# Fitting a minibinder to a MarR-family regulator

How does a small protein cover a surface where greasy side chains sit right beside charged ones? It has to shield the hydrophobic patches from water while leaving each charge either solvated or paired. That is the problem posed by this largely helical site on a putative MarR-family transcriptional regulator from Actinomycetes.

The target: MVRQLAQPSDLSFGAVVTLSTLERLGPHRLTDLAAREGVTQPAMTQLVTRLADAGLVARATDPTDGRVVRVHLTEAGRATLAARRAKRVERVAGLLAELSPQERAALSAALPAVDALVDLASGERTPAQQETPAQQTTPARRATPAGE

Our starting minibinder, 94 residues long: PPSPAERLGKPYPSSLQILMQVSPSPKEGFFIYEIFIQFAKEDGNIAFLERFKKEVEDLLEYFDAAGNDKNKEKIRYAEEALKTIEDFLKELKQ

All structures here are computed, so every effect on binding is a prediction rather than a measurement. We compare each variant with the working design, meaning the best one so far, and mutations are always in the binder.

## Y77→F

With Y77→F, the modelled complex seems just as tightly bound. In binder helix 5, the tyrosine only grazes target R88, and phenylalanine finds no lasting partner. The hydroxyl apparently contributes little, and we keep Y77.

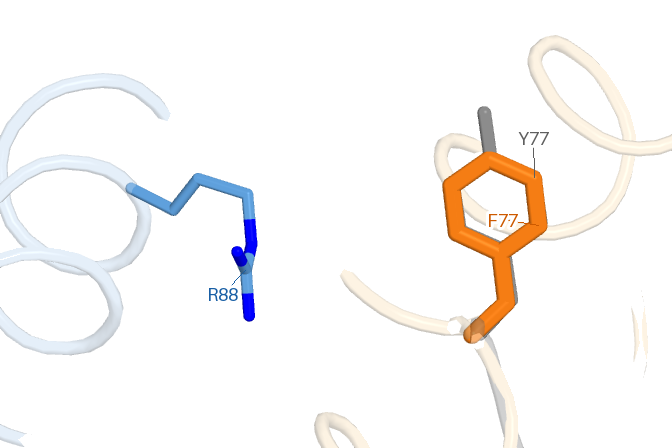
Y77→F beside target R88, with the old side chain gray, the new one orange and the target's residues blue. Only one of the repeated predictions is pictured each time, with dashes for its possible hydrogen bonds; the text follows the consensus of the predictions, so the two can differ.

## R76→L

R76→L is expected to strengthen the complex greatly. The arginine, also in helix 5, lies against target F13, V16 and V17, with its positive charge near that of target R84. Leucine covers the same hydrophobic patch without a charge, which probably relieves repulsion and lowers the cost of shedding water. Elsewhere, binder F30 now meets target R88, and binder R51 pairs with target D115. This becomes the working design.

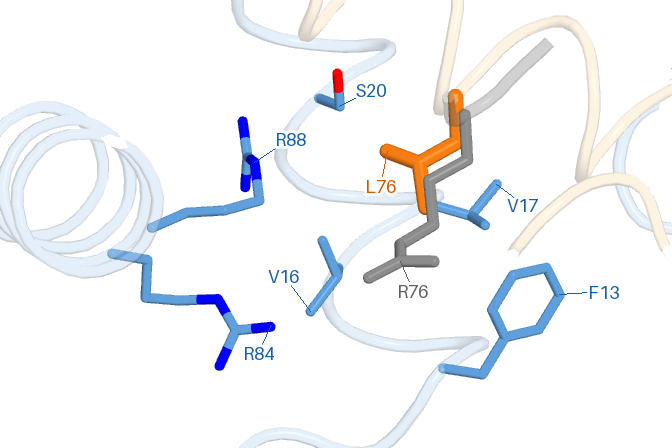
R76→L with target F13, V16, V17 and R84.

## F52→Q

Set against that design, F52→Q comes out better in the prediction. The phenylalanine in helix 4 rests on target V114, whereas glutamine only brushes target D115, so the local contacts hardly explain the gain. Changes farther away may matter: binder F36 regains target L107 and binder D87 pairs with target R85, although binder R51 loses its salt bridge to target D119. We carry Q52 forward.

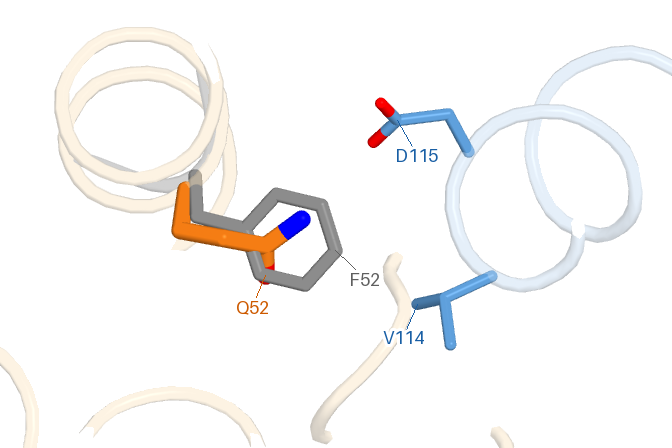
F52→Q with target V114 and D115.

## E34→L

Between the working design and the E34→L variant, neither is predicted to bind better. The glutamate in helix 3 touches target V92 and forms a salt bridge with target R88. Leucine retains only packing against R88, while binder Q38 gains contacts with target V89 and L96. These may offset the missing bridge. E34 stays.

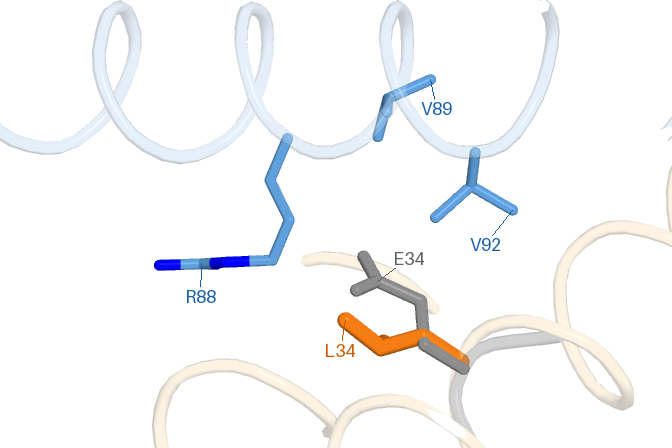
E34→L with target R88, V89 and V92.

## F48→K

With F48→K, the computed complex seems more loosely bound. The ring in helix 4 lies against target L111 and D115. Lysine makes a salt bridge to D115 but gives up L111, and binder F36 loses hydrophobic contacts too. A new ion pair apparently cannot repay that lost packing, so we keep F48.

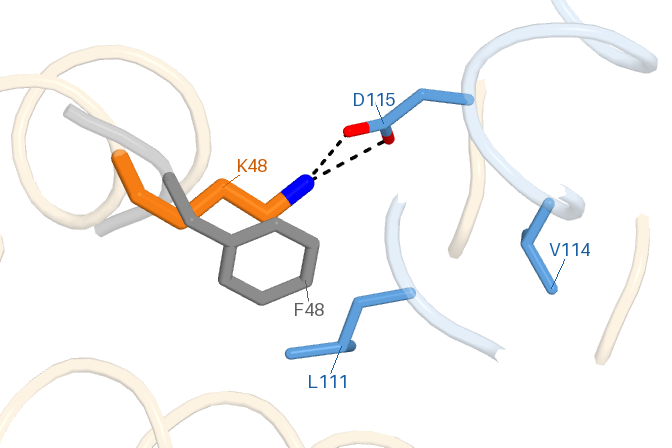
F48→K with target L111, V114 and D115.

## E80→R

We expect E80→R to weaken the complex severely. The glutamate in helix 5 forms a salt bridge with target R88, and reversing its charge plausibly turns attraction into repulsion. The variant cannot be placed reliably on the target, so that reasoning rests on the old contacts alone. E80 remains.

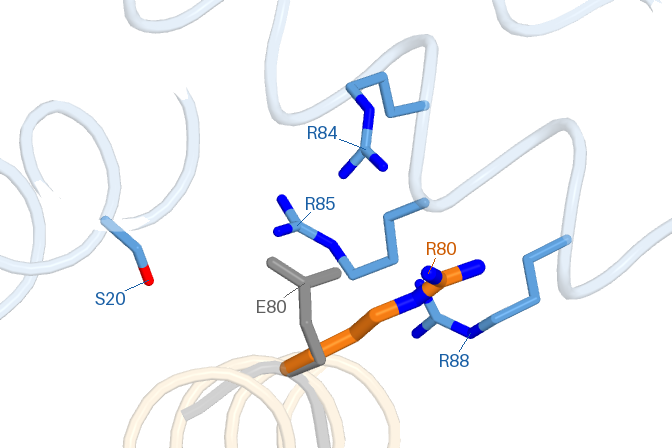
E80→R laid onto the earlier design's pose, with target R84, R85 and R88.

## E34→K

Compared with the working design, E34→K is predicted to be far worse. Again a partner of target R88 turns positive, and again no dependable binding arrangement emerges. Recall that leucine is tolerated here. The likely trouble is therefore a positive charge beside R88, more than the loss of the salt bridge. We stay with glutamate.

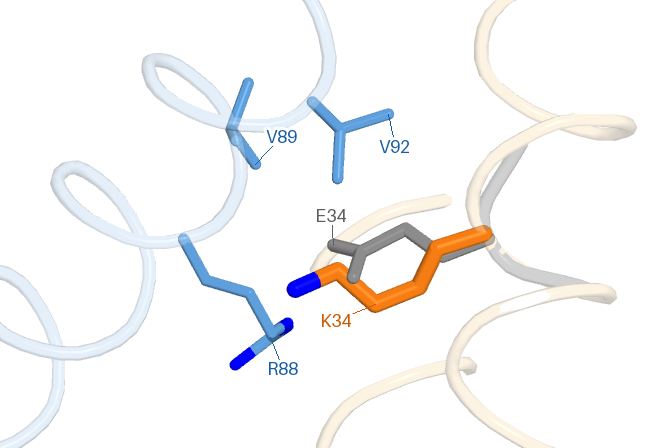
E34→K laid onto the earlier design's pose, with target R88, V89 and V92.

## P13→N

Which is the better predicted binder, the working design or P13→N? Neither. This loop proline sits against target A121 and S122. Asparagine lets go of S122 but stays on A121 and hydrogen-bonds to its backbone. That looks like an even trade, and proline stays.

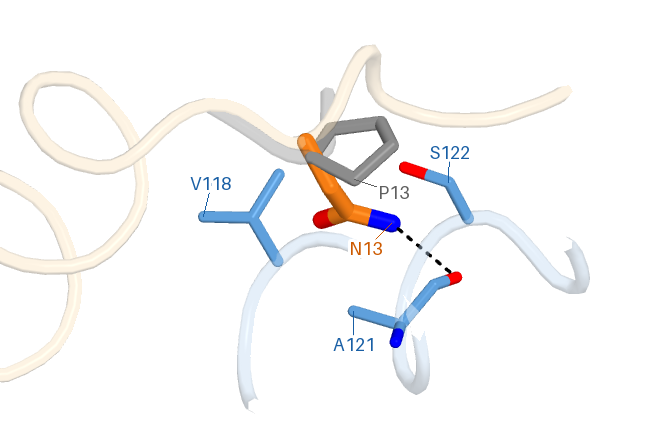
P13→N with target V118, A121 and S122.

## E79→D

With E79→D, the modelled complex holds together about as well. From helix 5, glutamate hydrogen-bonds to target S20 and forms a salt bridge with target R24. The shorter aspartate still touches R24, but loses both polar interactions and sits near the like charge of target E23. New hydrogen bonds from binder Q38, D43 and R51 may compensate. We retain E79.

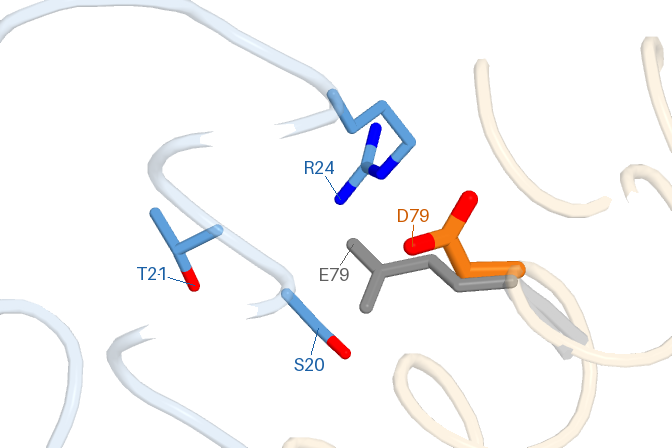
E79→D with target S20, T21 and R24.

## F36→Y

F36→Y is expected to leave binding essentially unchanged. Phenylalanine in helix 3 contacts target L107, A110, L111 and V114. Tyrosine keeps L111 and V114 and adds a hydrogen bond to target D115, perhaps balancing the reduced packing. The working design keeps F36.

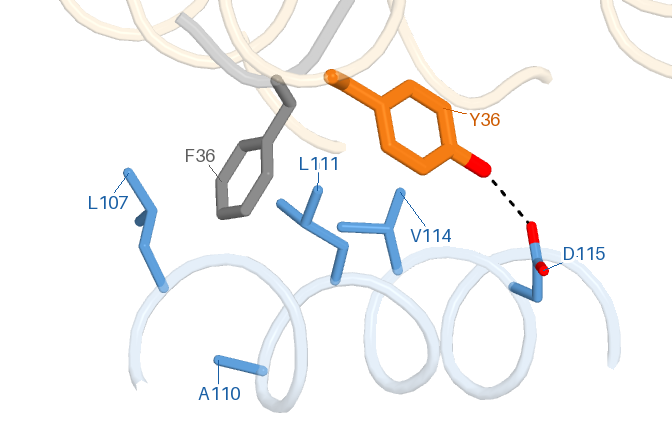
F36→Y with target L107, A110, L111, V114 and D115.

## F39→V

Against the working design, F39→V is a predicted improvement. The ring in helix 3 touches target L96, R104, L107 and S108. Valine, though smaller, keeps them all and adds target L111. Nearby, binder Q38 reaches target A93 and L96, and binder D43 forms a salt bridge with target R104, while some other contacts drop away. Less bulk may let the helix settle more comfortably. V39 joins the working design.

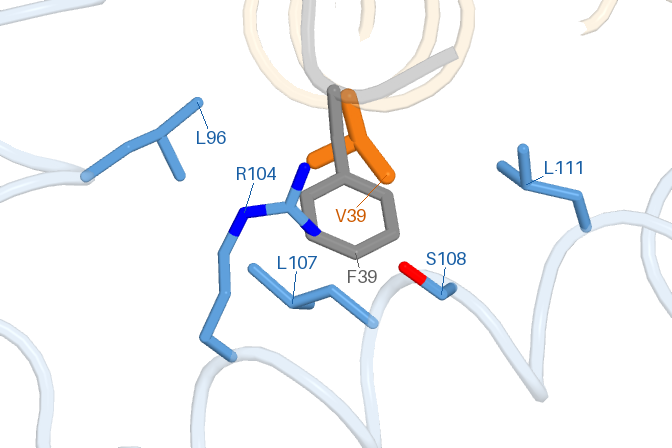
F39→V with target L96, R104, L107, S108 and L111.

## K72→L

Of the updated design and its K72→L variant, neither has the edge in computed binding. Both side chains, in helix 5, lie against target F13 and E37, but only lysine hydrogen-bonds to the E37 backbone. That bond seems dispensable when the packing survives. We leave K72 in place.

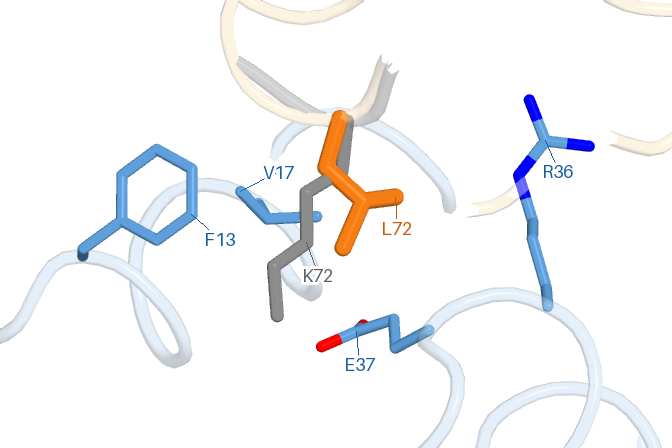
K72→L with target F13, V17, R36 and E37.

## P13→Y

With P13→Y, the predicted complex seems no tighter and no looser. Tyrosine meets target A121 and S122, just as proline does, so the large ring finds no additional partner. Taken with the asparagine variant, this suggests a permissive loop position. P13 is retained.

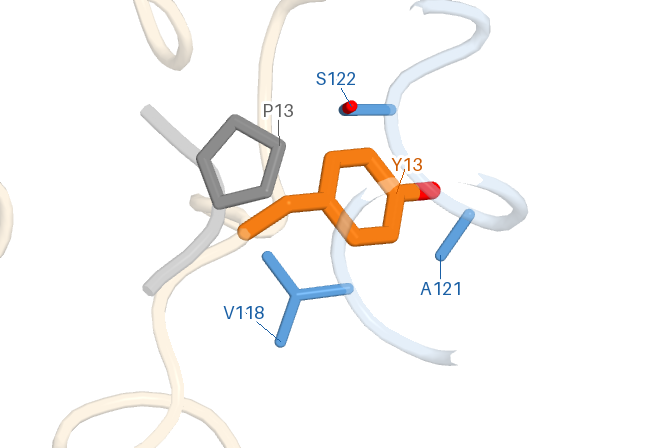
P13→Y with target V118, A121 and S122.

## P4→V

P4→V is expected to make no real difference to the complex. Neither residue at this helix 1 position stays in contact with the target, which probably explains the indifference. We do not take it forward.

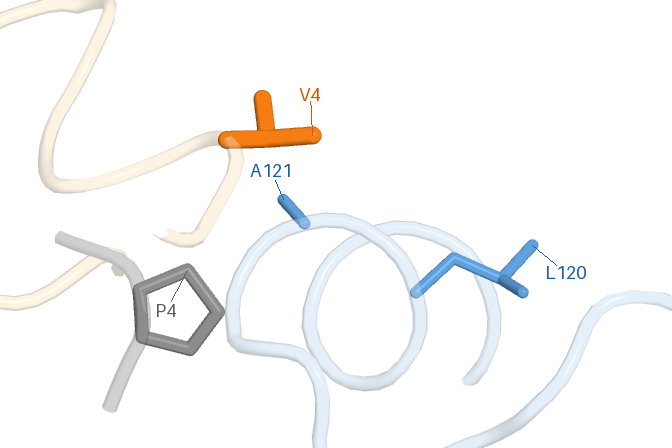
P4→V, with the old binder laid onto the new pose and target L120 and A121 drawn.

## E79→Q

Next to the working design, E79→Q is computed to be about equivalent. Glutamine still lies against target R24 without the salt bridge, and its hydrogen bond goes to target E23 instead of S20. Binder E80 also picks up a salt bridge to target R85. As with aspartate, the polar contacts seem able to rearrange at little cost. E79 stays.

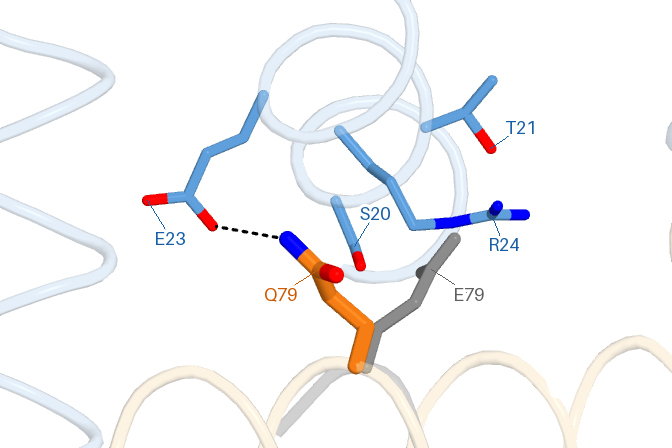
E79→Q with target S20, T21, E23 and R24.

## L76→F

Given the working design and L76→F, the prediction prefers neither. Phenylalanine covers target F13, V16 and V17 as leucine does, and extends to target S20. The extra reach brings no evident benefit, suggesting that an uncharged, hydrophobic side chain matters more here than added size. We keep leucine.

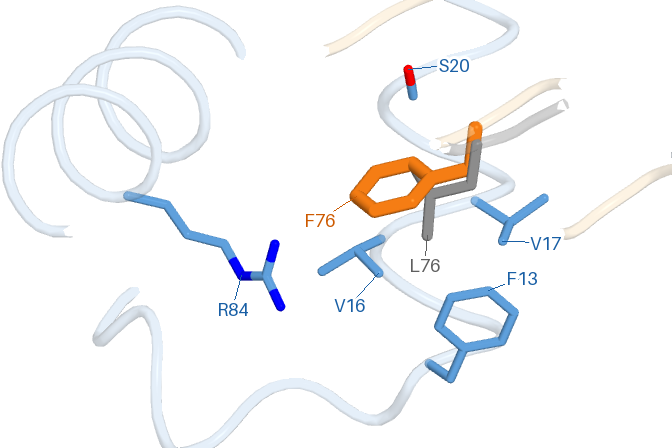
L76→F with target F13, V16, V17, S20 and R84.

## The resulting design

The best design of the series carries R76→L, F52→Q and F39→V, and is predicted to bind far better than the start, with a confidently modelled interface.

Its sequence: PPSPAERLGKPYPSSLQILMQVSPSPKEGFFIYEIFIQVAKEDGNIAFLERQKKEVEDLLEYFDAAGNDKNKEKILYAEEALKTIEDFLKELKQ

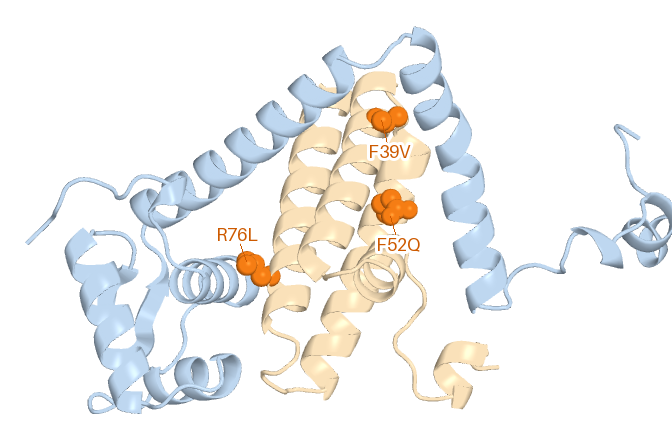
The whole final complex, with the target pale blue, the binder pale orange and the side chains that differ from the start as orange spheres.

## What this target wants

Binder helices 3, 4 and 5 carry most of the interface, and the predictions favor hydrophobic side chains where they cross the target's greasy patches. That means leucine or phenylalanine at binder position 76, over target F13, V16 and V17, and aromatic rings at binder positions 36 and 48, over target L111 and V114. Bulk is not always rewarded. Valine is preferred to phenylalanine at binder position 39, and so is glutamine at 52, which hydrogen-bonds to target D115 in the final model.

Around target R88, the predictions favor keeping glutamate at binder position 80, with glutamate or leucine at 34. Binder positions 4, 13, 72, 77 and 79 accept the alternatives tried. The main thing to avoid is misplaced positive charge: at binder positions 34, 76 and 80, near the target's arginines, and at 48, where even a new salt bridge is not predicted to make up for the ring.